The binder covers a patch of β-strands and an adjoining loop on an SRPBCC domain-containing protein from Flammeovirga, a surface where hydrophobic side chains lie among acidic ones.

Target sequence: MEENKKVIVTEEFTVSKSLLWEVITQHSHQINWFFSNIPSFELEVGYQVLFDVETPNRVFPHFWKVLAIQPQKSFTLLREYQGFDGSSEVCFSIESLSENSSRLTLTHTVTDPFSQDIEEFRYESCLGGWNYFIKKNLKQYIDRLVIK

The starting design, a 67-residue minibinder: MLSLAEVQEIVSEYIRGKDKSLGGYTLEELLEMVEEYLKQKGITKKDRRFLEFYEFRLKKEIKKEKQ

Co-folded model of the target and the binder:
Amino acid sequence: MEENKKVIVTEEFTVSKSLLWEVITQHSHQINWFFSNIPSFELEVGYQVLFDVETPNRVFPHFWKVLAIQPQKSFTLLREYQGFDGSSEVCFSIESLSENSSRLTLTHTVTDPFSQDIEEFRYESCLGGWNYFIKKNLKQYIDRLVIK
Amino acid sequence: MLSLAEVQEIVSEYIRGKDKSLGGYTLEELLEMVEEYLKQKGITKKDRRFLEFYEFRLKKEIKKEKQ
Repeated sequence: MEENKKVIVTEEFTVSKSLLWEVITQHSHQINWFFSNIPSFELEVGYQVLFDVETPNRVFPHFWKVLAIQPQKSFTLLREYQGFDGSSEVCFSIESLSENSSRLTLTHTVTDPFSQDIEEFRYESCLGGWNYFIKKNLKQYIDRLVIK
Repeated sequence: MLSLAEVQEIVSEYIRGKDKSLGGYTLEELLEMVEEYLKQKGITKKDRRFLEFYEFRLKKEIKKEKQ
């Protein structure tokens, strides 16, 4: 994905903003809708994790660092890959639509270019991945939480 | 003395759970190498960020071993 290009994904959920916040920020939830092998996560500025995500093509050592938090509103992660060029920021932003409905806007912004020879770093792959996690996995996970 | 790339790979593989051998070095030896590279002015911002993370994690692991 090229510098200054953004992936933006917006989705609405039939849960309160407060519950949506817990689901996107707590490690115990994240491993059910995001990556199941996230080793740890604490929502505090400066918290860092390094872990592998494997695709059919290769292993990507994900590095995340919490850059900013606005409680119950948004948080931003630095996202890089050990051994690969490129740097990006991922912002999760939420808002209430009603007492029992909320919206998430995911914004993934490149701050230093990634190699375009690597398919997983191209815009279309990034967009497809966020659509899968936010519009499919997260939606299905939240539906399971409220039905139980 | 390991190169910057070698130090980073060895520590990264330990942290990621891919290889716990530390290339035959101790946690303290790798920490010293990381700290020496952090003193260099010519490393990139990204390499500095990763080295600072490795310094933090190695210190944490050393502290854990002493408990």

The binder's first helix and the loop after it lie over target Leu50, Asp52, Pro61 and Gln82, while its third helix covers the area around target Phe63, Leu78 and Glu80. Every structure and every shift in binding described here is computed, and none has been checked by measurement. Each mutant is made from the running best, initially the starting design, and compared with it.

Carrying Q8M, K46G and R49A, the binder is predicted to attach far less firmly. In its third helix, Lys46 lies against target Glu80 and hydrogen-bonds to the backbone of Phe84 and Gly86, while Arg49 forms a salt bridge with Glu80. Glycine and alanine can replace none of this, and no reliable bound structure emerges. Binder Gln8 only grazes the target, but the three effects cannot be separated.

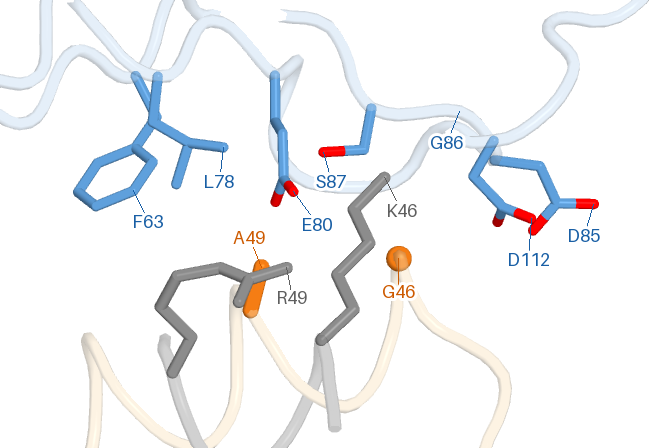
K46G and R49A near target Glu80 and Gly86, with old side chains gray, new ones orange and target residues blue. Only one of the repeated predictions is pictured each time, with dashes for its possible hydrogen bonds; some don't hold up in repeat predictions, and the text doesn't count them.

Mutant F50V, modelled against the target, shows a large loss in affinity. Binder Phe50, in the third helix, rests on target Phe63, Glu80 and Gln82. Valine is hydrophobic but probably too short to span them, and it also suits a helix less well.

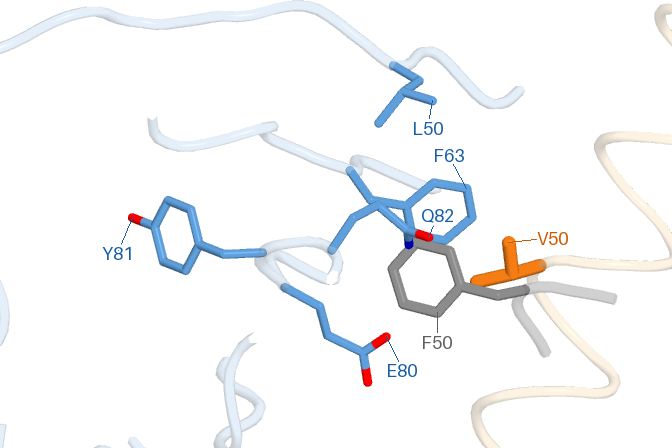
F50V beside target Phe63, Glu80 and Gln82.

The binder bearing K18E is expected to engage the target less tightly than the running best does. Its loop residue Lys18 forms a salt bridge with target Asp52. Glutamate puts a negative charge beside that aspartate, presumably turning attraction into repulsion.

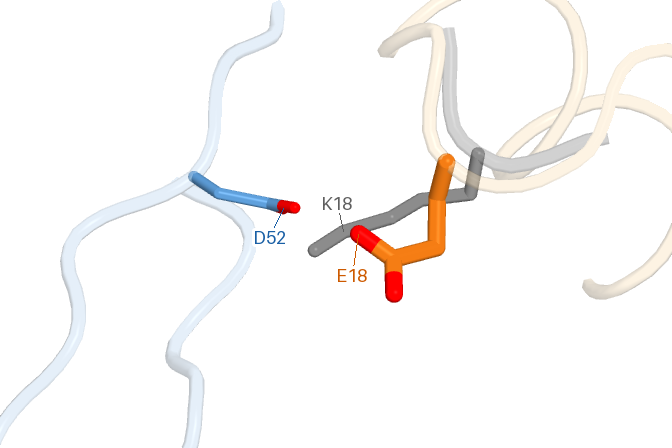
K18E beside target Asp52.

Under I15V, R49Y and F53A, predicted affinity falls steeply, and the binder's placement becomes uncertain. Binder Ile15 contacts target Leu50 from the first helix, and Phe53 covers target Gln48, Leu50 and Phe63 from the third. Shrinking both probably exposes this hydrophobic patch, while tyrosine at 49 has no charge to offer target Glu80.

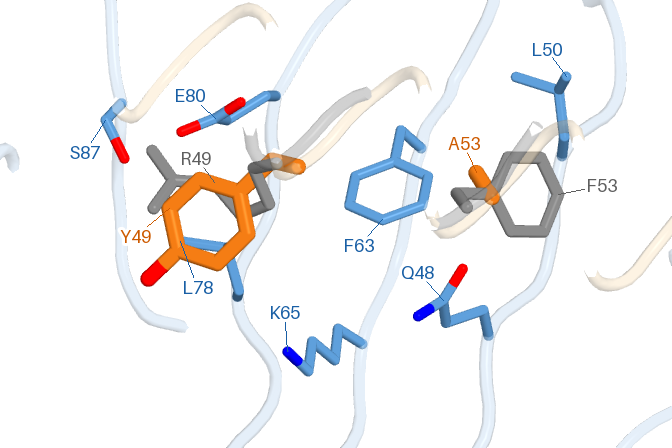
R49Y and F53A near target Leu50, Phe63 and Glu80.

The interface with S12V, I15W and R16M is predicted to be far worse than that of the running best. All three changes lie in the binder's first helix. Valine lacks the hydroxyl with which Ser12 hydrogen-bonds to target Gln82, methionine cannot keep Arg16's salt bridge to target Asp52, and tryptophan may crowd target Leu50. Any of these could contribute.

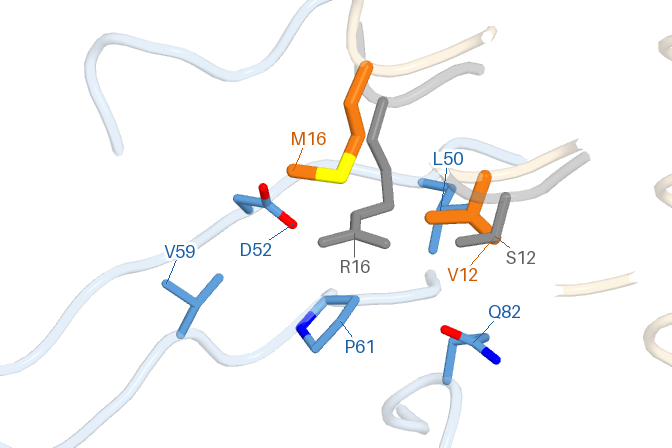
R16M and S12V, laid onto the earlier design's pose, near target Leu50, Asp52 and Gln82.

Carrying S12P, R16V and F53E, the binder is expected to hold on much less firmly. Proline may distort its first helix, valine removes the charge facing target Asp52, and glutamate brings a charge to target Leu50 and Phe63 in place of an aromatic ring. The model finds no convincing way to seat it.

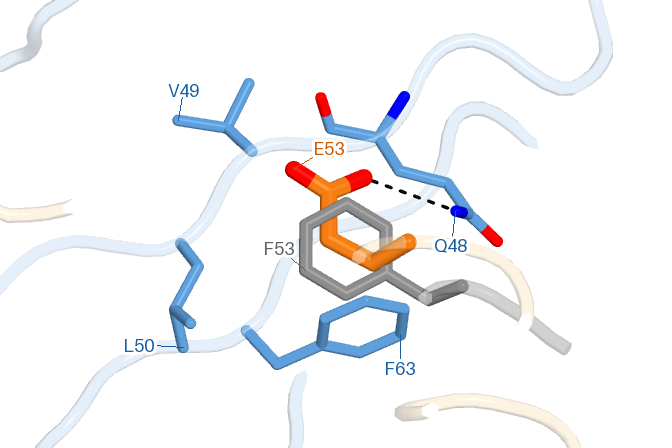
F53E near target Gln48, Leu50 and Phe63.

Mutant S12V, R16N and K18R shows a large loss in computed affinity. Arginine keeps binder position 18 positive, but the hydroxyl at 12 is gone, and the short, neutral Asn16 is unlikely to match arginine's reach across target Leu50, Pro61 and Asp52. The result gives no verdict on any one change.

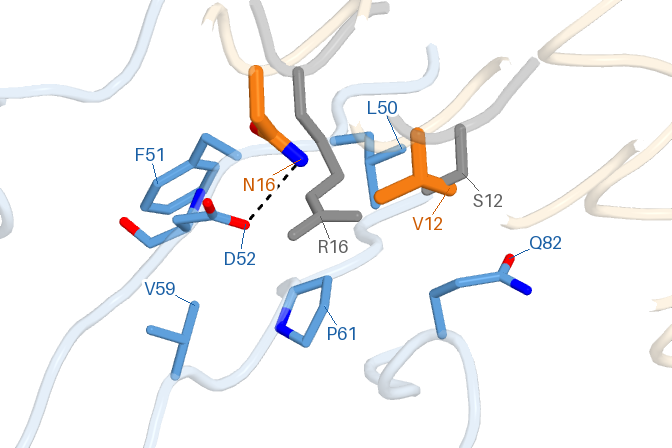
R16N and S12V near target Asp52, Pro61 and Gln82.

The binder bearing R49A, F53A and Y54F is predicted to engage far less tightly than the running best. The alanines strip its third helix of two side chains that contact target Phe63, along with a salt bridge to Glu80. Binder Tyr54 only brushes target Leu50 and Gln82, and the effect of losing its hydroxyl cannot be read in this company.

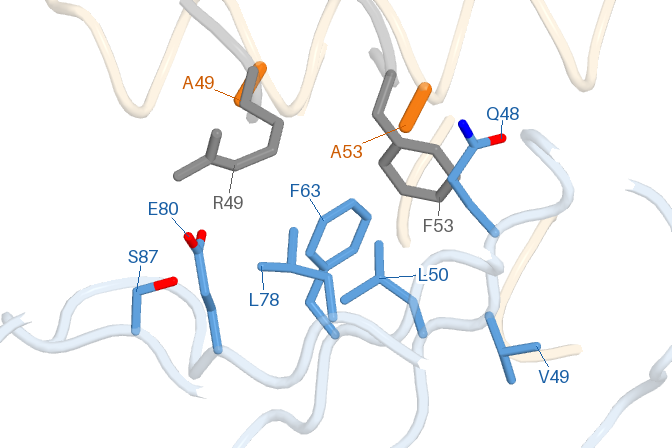
F53A and R49A near target Phe63, Leu78 and Glu80.

Under K18W, F53I and Y54W, modelled affinity drops sharply. Tryptophan at binder position 18 cannot form a salt bridge with target Asp52, isoleucine at 53 lacks the flat face that covers target Leu50 and Phe63, and position 54 gains bulk. With no dependable complex to inspect, these explanations remain tentative.

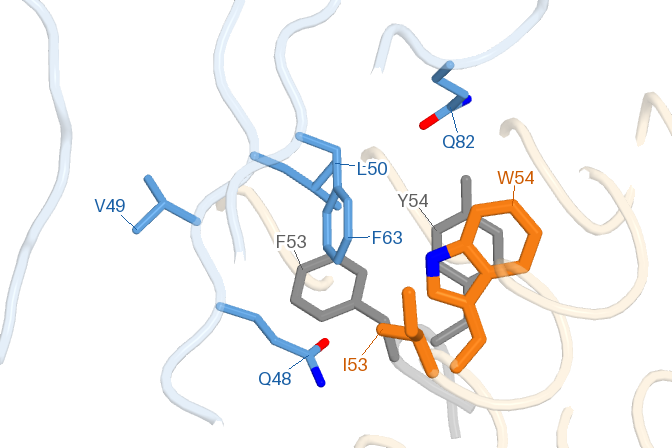
F53I and Y54W near target Leu50, Phe63 and Gln82.

The interface with R49H is predicted to be worse than that of the running best. Binder His49 still touches target Leu78, but it loses Phe63 and trades the Glu80 salt bridge for a hydrogen bond. Elsewhere, binder Phe50 gains target Tyr81, while binder Ile15 leaves target Leu50 and Lys46 loses its bond to target Gly86. Arginine's length and charge both seem useful here.

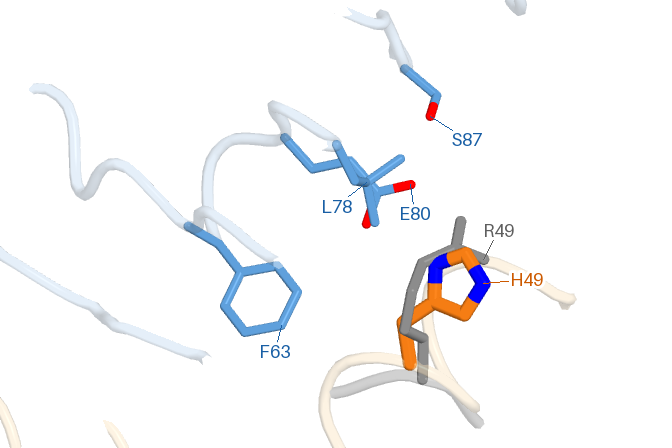
R49H near target Phe63, Leu78 and Glu80.

Carrying Y54H, the binder is predicted to attach much less firmly, with no well-defined position on the target. Binder Tyr54 has only glancing contact with target Leu50 and Gln82, so lost contacts do not explain a drop this large. A smaller, more polar ring may unsettle the packing around the third helix.

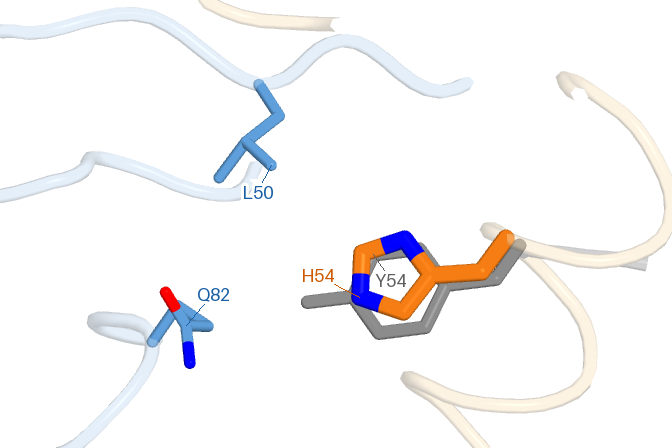
Y54H near target Leu50 and Gln82.

Mutant R16E, modelled against the target, loses much of its affinity. Binder Arg16 lays its long side chain on target Leu50 and Pro61 and pairs its charge with Asp52. Glutamate shortens that reach and probably repels the aspartate.

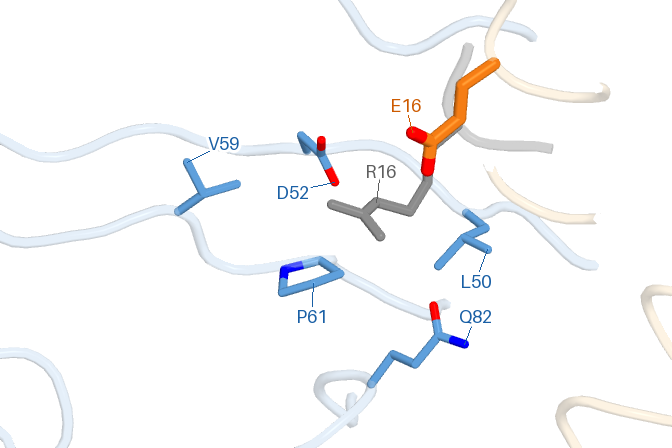
R16E near target Leu50, Asp52 and Pro61.

The binder bearing I15A, R49H and F50Y is expected to engage far less tightly than the running best. R49H is already unfavorable alone, and the deeper loss suggests a further cost. Ala15 offers less to target Leu50, and the hydroxyl of Tyr50 may fit poorly among target Phe63, Glu80 and Gln82, though neither change is isolated.

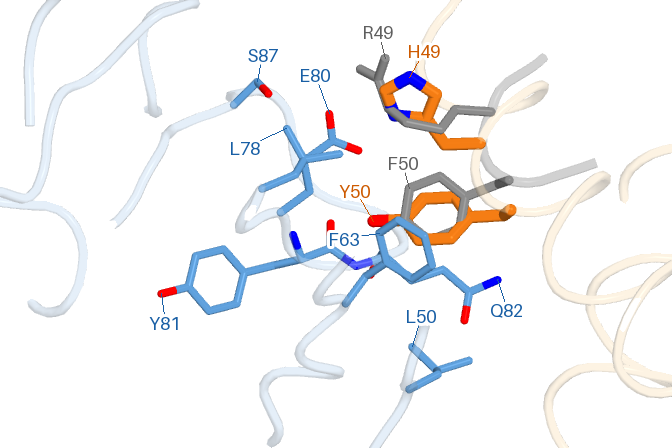
F50Y and R49H near target Phe63, Glu80 and Gln82.

Under R16D, predicted affinity moves far downward. Aspartate is shorter still than glutamate and brings the same negative charge toward target Asp52. Both acids leave the binder without a credible docked position, consistent with a preference for a long, positive side chain.

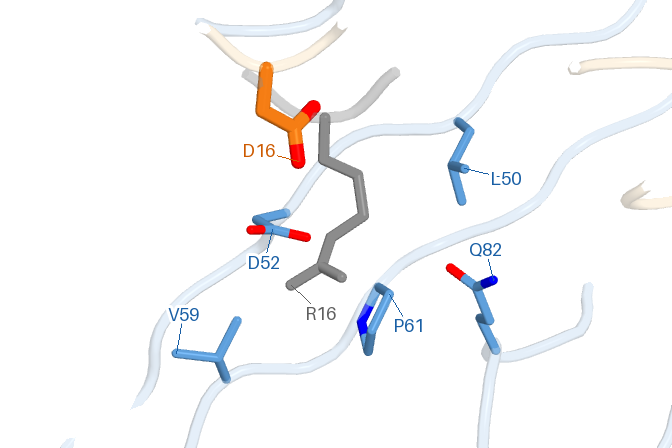
R16D near target Leu50, Asp52 and Pro61.

The interface with Y54F is predicted to be better than that of the running best. Where binder Tyr54 skims target Leu50 and Gln82, Phe54 settles against Gln82. Dropping the hydroxyl may let the ring sit closer, and the histidine result also fits a preference for a nonpolar ring. Y54F evidently was not the problem when combined with R49A and F53A. This mutant becomes the running best.

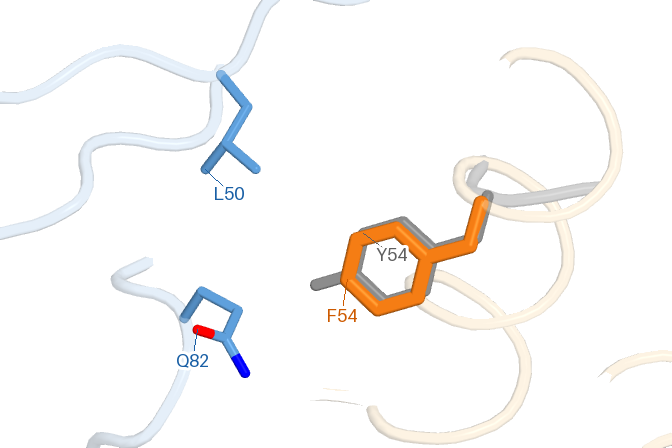
Y54F near target Leu50 and Gln82.

Carrying S12G, K18R and G42N on top of Y54F, the binder is predicted to attach more firmly. Its Arg18 keeps lysine's contact and salt bridge with target Asp52, and adds contact with Val59 and a salt bridge to Glu54. Gly12 gives up serine's hydrogen bond to target Gln82, but binder Arg16 and the backbone of Gln8 now bond to that residue, perhaps because glycine makes room. Binder position 42, in a loop, makes no lasting target contact before or after. The wider reach of Arg18 is a plausible source of the gain, although no change is tested alone. All three are kept.

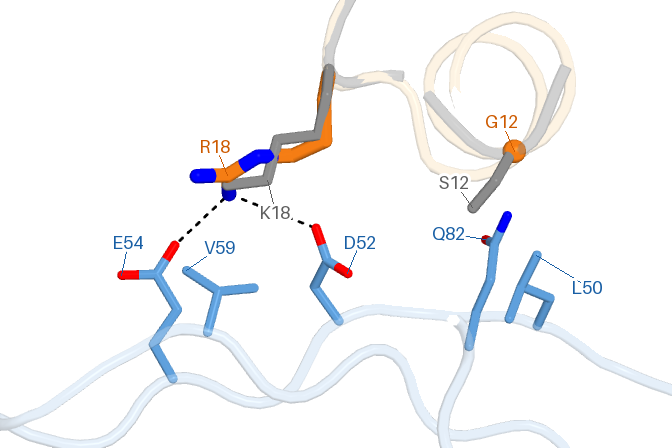
K18R and S12G near target Asp52, Glu54, Val59 and Gln82.

The best design overall combines S12G, K18R, G42N and Y54F. It is predicted to bind far better than the starting design, and its interface is modelled with confidence.

Final sequence: MLSLAEVQEIVGEYIRGRDKSLGGYTLEELLEMVEEYLKQKNITKKDRRFLEFFEFRLKKEIKKEKQ

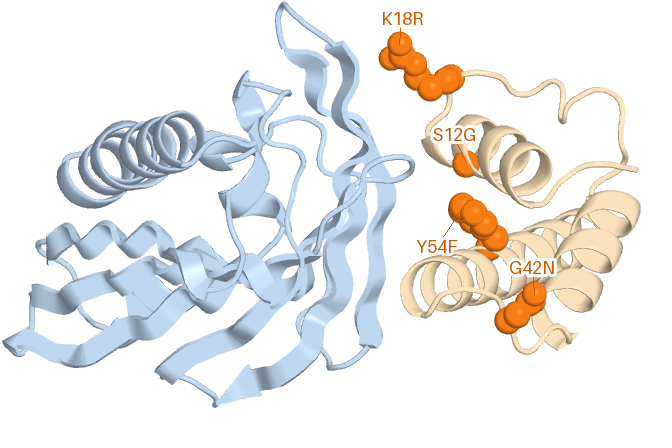
The whole final complex, with the target pale blue, the binder pale orange and side chains that differ from the start as orange spheres.

The predictions favor a binder with a hydrophobic center flanked by long, positive side chains. Binder Phe50 and Phe53, with Ile15, cover target Phe63 and Leu50, and the case for a large ring is clearest at 50. On one side, arginines at binder positions 16 and 18 meet target Asp52, with the latter also reaching Glu54. On the other, binder Arg49 pairs with target Glu80, and Lys46 bonds to the loop backbone.

Phenylalanine is preferred at binder position 54, although it is not among the main contacts of the final model. Position 12 can be glycine, at least when other groups hydrogen-bond to target Gln82. The predictions argue against acids at binder positions 16 and 18, valine at 50 and histidine at 49 or 54. Support for Ile15, Lys46 and Phe53 is less direct, since they are only ever replaced alongside other changes.